User: A tyrosine on one helix of the target lies between two helices of a 64-residue minibinder. The target is a bacteriocin immunity protein from Periweissella cryptocerci.

Target sequence: MVITHSSGCYVSDRRSRQPVSIERWLISMHNEKRIALGKNSEELVDVLYNSIDMTNNTKLTELKAVLLKVFKHLQAGEAPEGLLNKLVNYINFNAYTEGYYFTDEQQQIIRELTDIGNRAGVNSRYRSNYGDVSQF

Starting binder: QSYEEAQQRAFNQFLFKVNEARNKAAREGDMKEAKKEAKKEIEKLPPEFKEQATALYKKFESQQ

Predicted starting complex, target first:
Amino acid sequence: MVITHSSGCYVSDRRSRQPVSIERWLISMHNEKRIALGKNSEELVDVLYNSIDMTNNTKLTELKAVLLKVFKHLQAGEAPEGLLNKLVNYINFNAYTEGYYFTDEQQQIIRELTDIGNRAGVNSRYRSNYGDVSQF
Amino acid sequence: QSYEEAQQRAFNQFLFKVNEARNKAAREGDMKEAKKEAKKEIEKLPPEFKEQATALYKKFESQQ
């Protein structure tokens, strides 16, 4: 049984039976949040990919190819923030210039991806090549 | 470098807001508010991106 006091920062390490420092606990929580962010990002991209119907717009073929590349990068462990920042900028630029539209459900996914991409910060290697798929 | 990144973020925000308005207008069958939002957001952009955004807006308008 793993027991943490509500007022304390210790987590019992059952393998070693030694108290875990507050620093180690904070690092473990950070890692868990990074893993969850990666899985959530993969799921959002996958759902968006599968929601796209190409029968009425061949320009969506390029978008689906980009989504697949981004999914593979996320699957391989690439950090989601910078990658998704580039993705949503590509999506918004091409939807605007090519004149295609999204459903409410797709737009909600794009909004969630945008929220993640906005976490990239100024130190990420962000370069916007808008309609250029080679950035993926 | 940092300045260029901030300008690109402003342009990306413009694209995002305009596309949200475009998708809403398409569902409602009236593009008037989306066009108004685009003009409003263009005025917020750094000067070097205003020309690019204006050109894109005119292309969008001509396709209607």
């Amino acid at each position: 049984m793993v027991i943490t006091h509500s007022s304390g920062c210790y987590v019992s390490d059952r393998r070693s039976r030694q108290p875990v420092s507050i620093e180690r606990w904070l690092i473990s929580m950070h890692n868990e949040k990074r893993i969850a962010l990666g899985k959530n990002s993969e799921e959002l991209v996958d759902v968006l990919y599968n929601s796209i119907d190409m029968t009425n717009n061949t320009k969506l073929t390029e978008l689906k190819a980009v989504l697949l590349k981004v999914f593979k990068h996320l699957q391989a462990g690439e950090a989601p923030e910078g990658l998704l920042n580039k993705l949503v900028n590509y999506i918004n630029f091409n939807a605007y210039t090519e004149g295609y539209y999204f459903t409410d459900e797709q737009q909600q996914i794009i909004r969630e991806l945008t929220d993640i991409g906005n976490r990239a910060g100024v130190n990420s290697r962000y370069r916007s090549n808008y309609g250029d798929v080679s950035q993926f | 470098q940092s300045y260029e990144e901030a300008q690109q973020r402003a342009f990306n925000q413009f694209l995002f807001k305009v596309n949200e308005a475009r998708n809403k207008a398409a569902r409602e069958g009236d593009m008037k508010e989306a066009k108004k939002e685009a003009k409003k957001e263009i005025e917020k952009l750094p000067p070097e991106f205003k020309e690019q955004a204006t050109a894109l807006y005119k292309k969008f308008e001509s396709q209607q």

How do they fit together?

Expert: Every structure and binding outcome here is computed, not measured. That tyrosine is Tyr96. The binder's first helix runs past it, reaching from the target's Tyr130 to Asp104, while its third helix meets Phe93, Tyr96 and Thr97. All mutations are in the binder, and each candidate is compared with the parent, the best design so far.

User: Is binding worse or better with E51Q and L56V?

Expert: Neither, by prediction, so the parent stays. Position 51 has no steady contact either way. The shorter Val56 keeps the target's Tyr96 and Thr97 but loses Phe93.

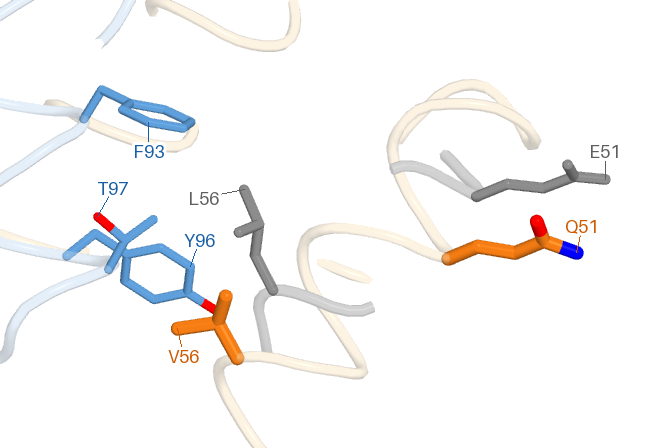
L56V and E51Q near target Phe93, Tyr96 and Thr97, with old side chains gray, new ones orange and target residues blue. Each close-up shows one of several predicted models, with close polar atoms joined by dashes; the description keeps to bonds found in a majority of the models.

User: Does R9Q make this a weaker binder?

Expert: No, predicted binding is unchanged. Arg9 hydrogen-bonds to the backbone of target Gly121, while Gln9 makes no steady contact, so that bond seems dispensable.

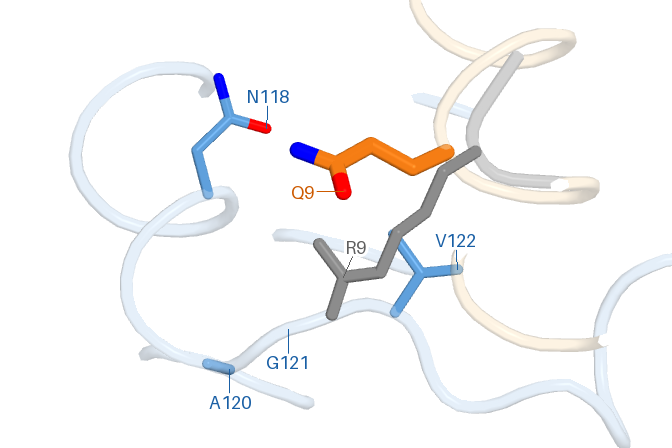
R9Q near target Gly121 and Val122.

User: Do R22D and Y57R disrupt association?

Expert: Yes, in the model. Arg22 packs against the target's Tyr96 and Tyr101 and hydrogen-bonds to the backbones of Ala95 and Tyr100. The short, acidic Asp22 only grazes the rings. Arg57 adds packing on Tyr96, and either mutation could be responsible.

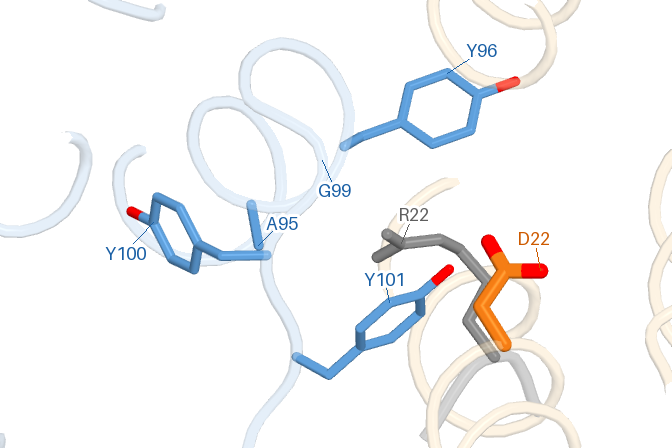
R22D near target Ala95, Tyr96, Tyr100 and Tyr101.

User: Does the V18W variant hold on more tightly?

Expert: Seemingly not; its predicted grip stays similar. Valine and tryptophan both rest against target Tyr96, so extra bulk appears tolerated but unrewarded.

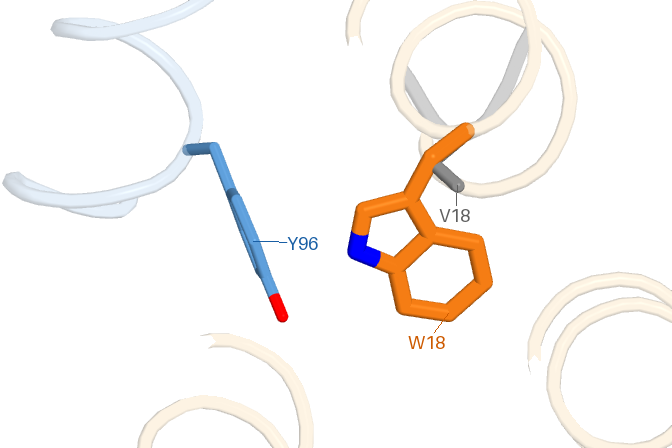
V18W beside target Tyr96.

User: Which binds more tightly, the F14M and L56F variant or the parent?

Expert: The parent is expected to. Met14 loses a marginal touch on target Tyr96. Where Leu56 meets Phe93, Tyr96 and Thr97, Phe56 meets only Phe93, perhaps because a rigid ring fits poorly there.

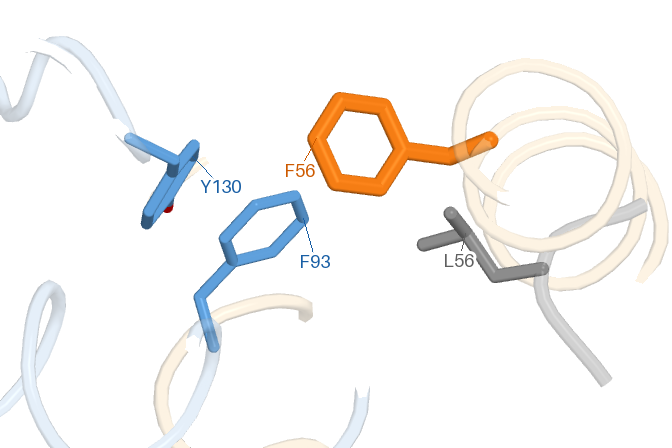
L56F near target Phe93 and Tyr130, with the old binder laid onto the new pose.

User: Is binding worse or better with E5V and R22M?

Expert: Predicted to be worse. Glu5 only brushes the target, and methionine cannot make Arg22's side-chain hydrogen bonds. The variant has no reliable placement, however, so the cause is unclear.

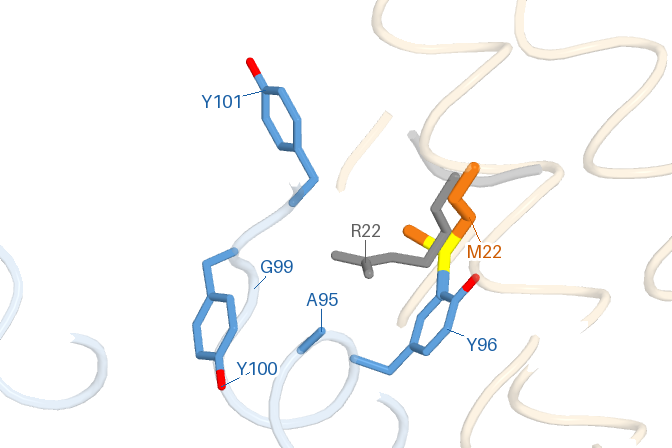
R22M near target Ala95, Tyr96, Tyr100 and Tyr101.

User: Do F11I and V18L weaken the binder?

Expert: Yes, as modelled. Leu18 still lies against target Tyr96, but Ile11 scarcely reaches Tyr130, where Phe11 packs. Losing that aromatic pairing is the likelier cause.

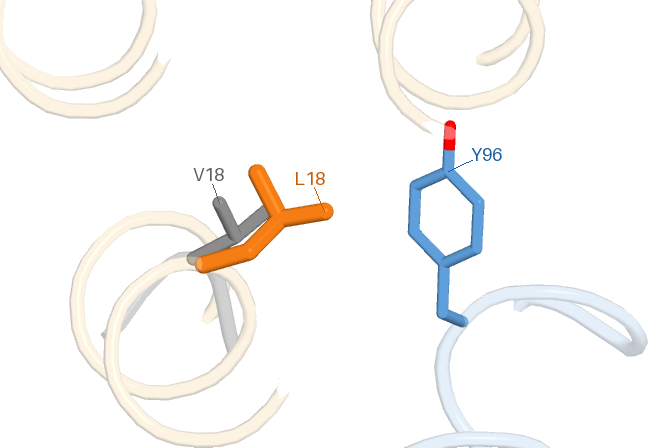
V18L beside target Tyr96.

User: Do N19I and R27N disrupt association?

Expert: Yes, disruption is predicted, with no dependable binding pose. Isoleucine cannot replace Asn19's hydrogen bond to the backbone of target Asn92, and neutral Asn27 cannot replace Arg27's salt bridge with Asp104. Either loss might matter.

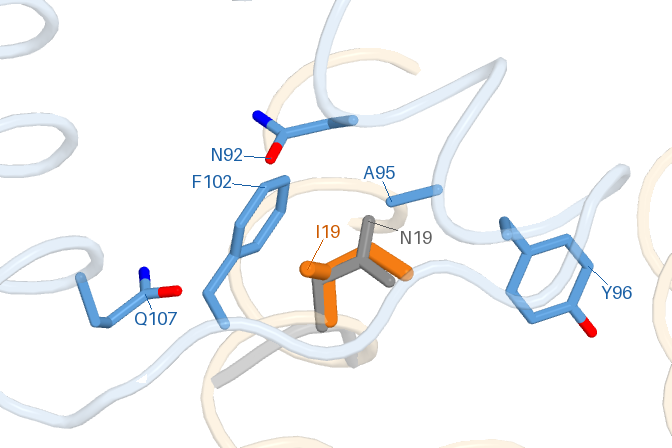
N19I near target Asn92, Ala95 and Tyr96.

User: Does the L15M and F16Q variant hold on more tightly?

Expert: Seemingly not; its modelled grip loosens. Leu15 sits against the target's Phe93 and Tyr130, whereas Met15 shifts to Asn92 and Tyr96. Phe16 covers Arg111 and Thr114, while polar Gln16 only skims Asn92 and Thr114. Both changes plausibly cost nonpolar packing.

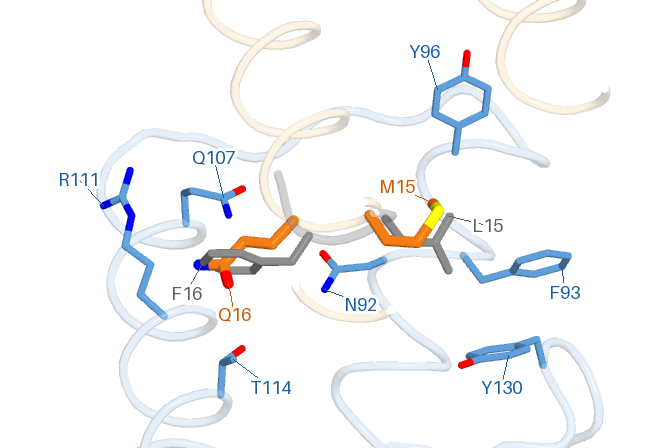
L15M and F16Q near target Phe93, Arg111, Thr114 and Tyr130.

User: Compare the F11W and K59S variant with the parent: which binds more tightly?

Expert: The parent, by prediction. Trp11 gives up Phe11's packing on target Tyr130, and binder Asn12 loses its hydrogen bond to that tyrosine, though Gln52 gains one. Position 59 is marginal either way, so I suspect the larger ring fits badly.

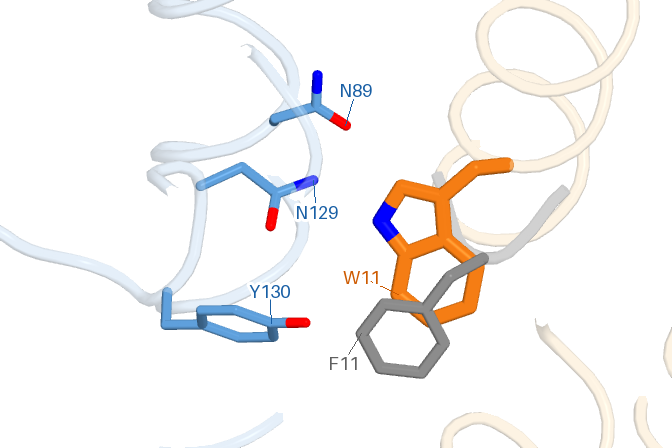
F11W near target Asn89 and Tyr130.

User: Is binding worse or better with Q8Y and N23T?

Expert: Worse, in the model. Tyr8 keeps the contact with target Tyr126 and adds Tyr130. Thr23 retains Asn23's hydrogen bond to Gln107 but loses its packing and backbone bond with Phe102, possibly for lack of reach.

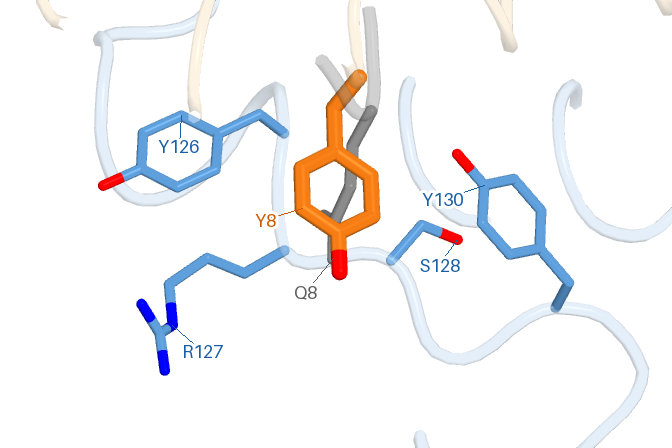
Q8Y near target Tyr126 and Tyr130.

User: Do R9Q and R22A make it a weaker binder?

Expert: No, a stronger one by prediction, and this candidate becomes the parent. Gln9 only brushes the target. Ala22 gives up arginine's hydrogen bonds but still packs on target Tyr101, while binder Asn19 gains contact with Tyr96 and Gln64 bonds to Tyr101. Since R9Q alone is neutral, R22A probably drives the gain, perhaps by letting the helix settle against the rings. Alanine also favors helices.

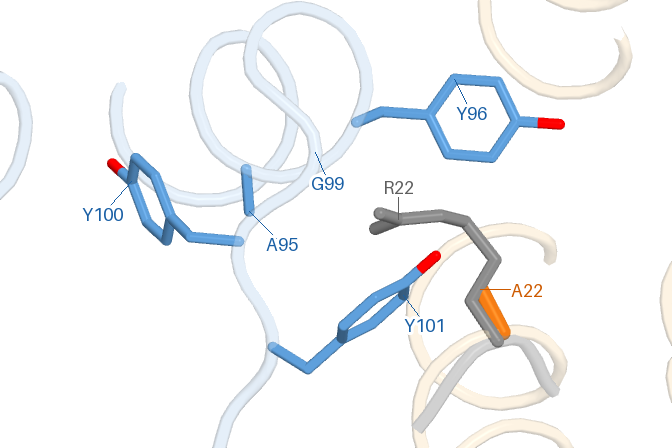
R22A near target Tyr96 and Tyr101.

User: Do F16H and N19Y disrupt the new parent's association?

Expert: Yes, severely in the prediction, which finds no trustworthy pose. Histidine is more polar than Phe16, which packs on the target's Arg111 and Thr114, and tyrosine may crowd the space where Asn19 bonds to Asn92. Their effects cannot be separated.

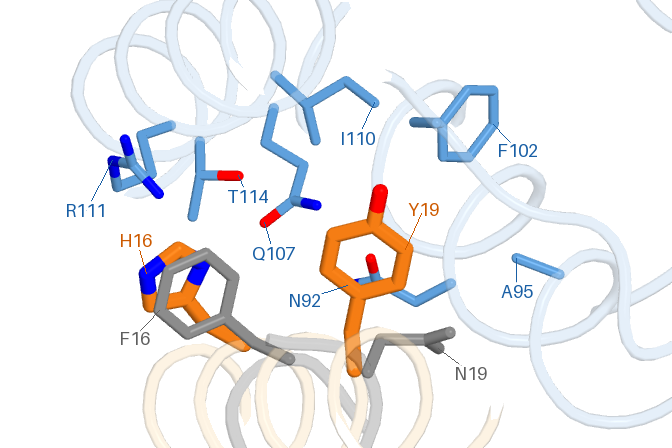
F16H and N19Y near target Asn92, Arg111 and Thr114.

User: Does this parent hold on more tightly with L56V alone?

Expert: Seemingly yes, in the model, and the mutation is carried forward. Both residues touch the target's Phe93 and Tyr96, but binder Ala22 now reaches Tyr96 too, as other contacts rearrange. A smaller side chain may allow closer seating. The earlier neutral result involves E51Q and a different parent, so context appears to matter.

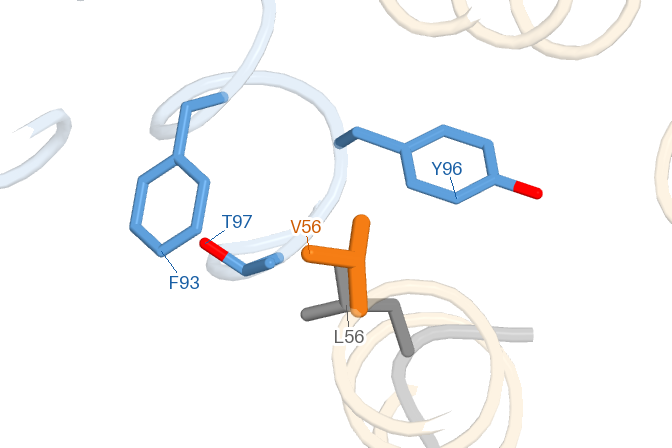
L56V near target Phe93, Tyr96 and Thr97.

User: Which binds more tightly, the F16Q and V56L variant or the parent?

Expert: The parent, by a wide predicted margin; the variant cannot be placed with confidence. It undoes the valine gain and removes the ring lying on the target's Arg111 and Thr114, so both mutations may contribute.

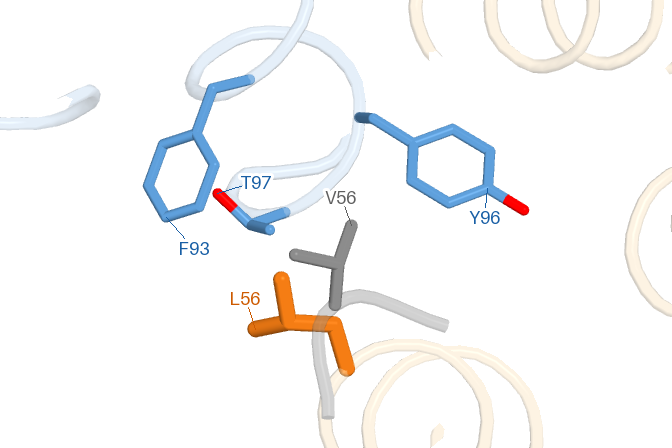
V56L near target Phe93, Tyr96 and Thr97, with the variant laid onto the earlier design's pose.

User: Is binding worse or better with E33A and F49V?

Expert: Predicted to be better, and both join the parent. Neither position, in the second and third helices, steadily touches the target before or after. Binder Asn19 regains contact with target Tyr96 and the Asn92 backbone, but the contacts do not explain how these mutations help.

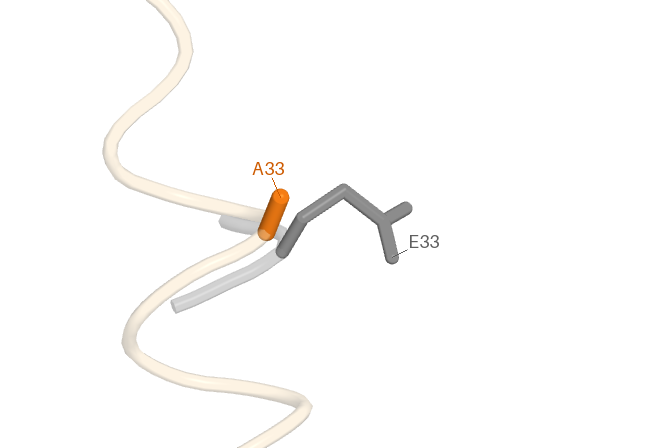
E33A, with no target residue close enough to be drawn.

User: Do F16L and V56L weaken the binder?

Expert: Yes, greatly, by prediction. Leu16 meets target Arg111 instead of Thr114, and Leu56 adds Thr97 to its contacts. Meanwhile binder Glu20 loses its hydrogen bond to Gln107 and Ala22 leaves Tyr96. Together, the leucines may unsettle the first helix.

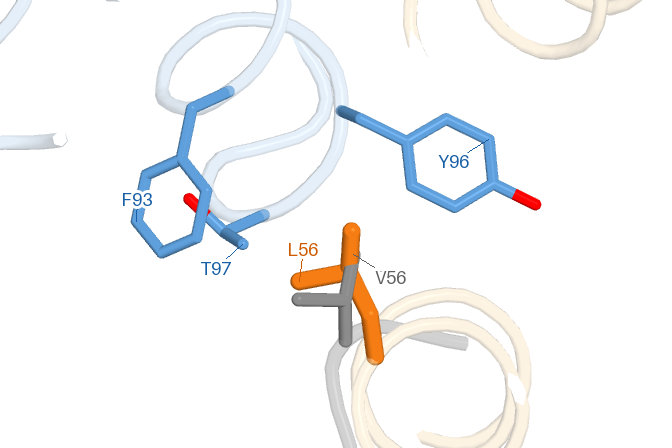
V56L beside target Phe93, Tyr96 and Thr97.

User: Which design is best overall?

Expert: The one carrying R9Q, R22A, E33A, F49V and L56V. Its predicted binding is far better than the starting binder's, with a confidently modelled interface.

Final binder: QSYEEAQQQAFNQFLFKVNEAANKAAREGDMKAAKKEAKKEIEKLPPEVKEQATAVYKKFESQQ

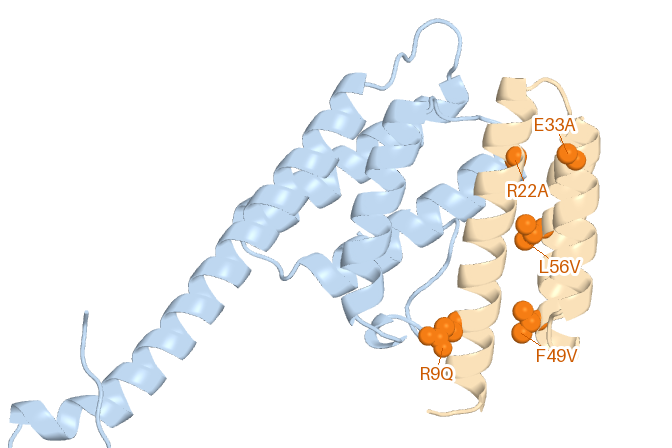
The final complex, target pale blue and binder pale orange, with side chains that differ from the start as orange spheres.

User: What does this target want from a binder?

Expert: The predictions favor nonpolar side chains against its aromatic residues: binder Phe11 and Leu15 on Tyr130, Leu15 and Val56 on Phe93, and Val18, Ala22, Val56 and Phe60 around Tyr96. Small residues suit positions 22 and 56, while position 18 tolerates bulk. Phe16 on target Thr114 looks worth keeping, since every candidate replacing it fares worse.

They also favor keeping the first helix's polar partners: binder Asn12 bonding to target Tyr130, Asn19 to the Asn92 backbone, and Asn23 to Gln107 and the Phe102 backbone, with salt bridges from Glu20 to Arg111 and Arg27 to Asp104.

The changes to avoid appear to be replacing Phe11, Phe16, Asn19 or Asn23, and putting aspartate or methionine at 22 or phenylalanine at 56. Each of these comes paired with another mutation, so its individual cost remains an inference.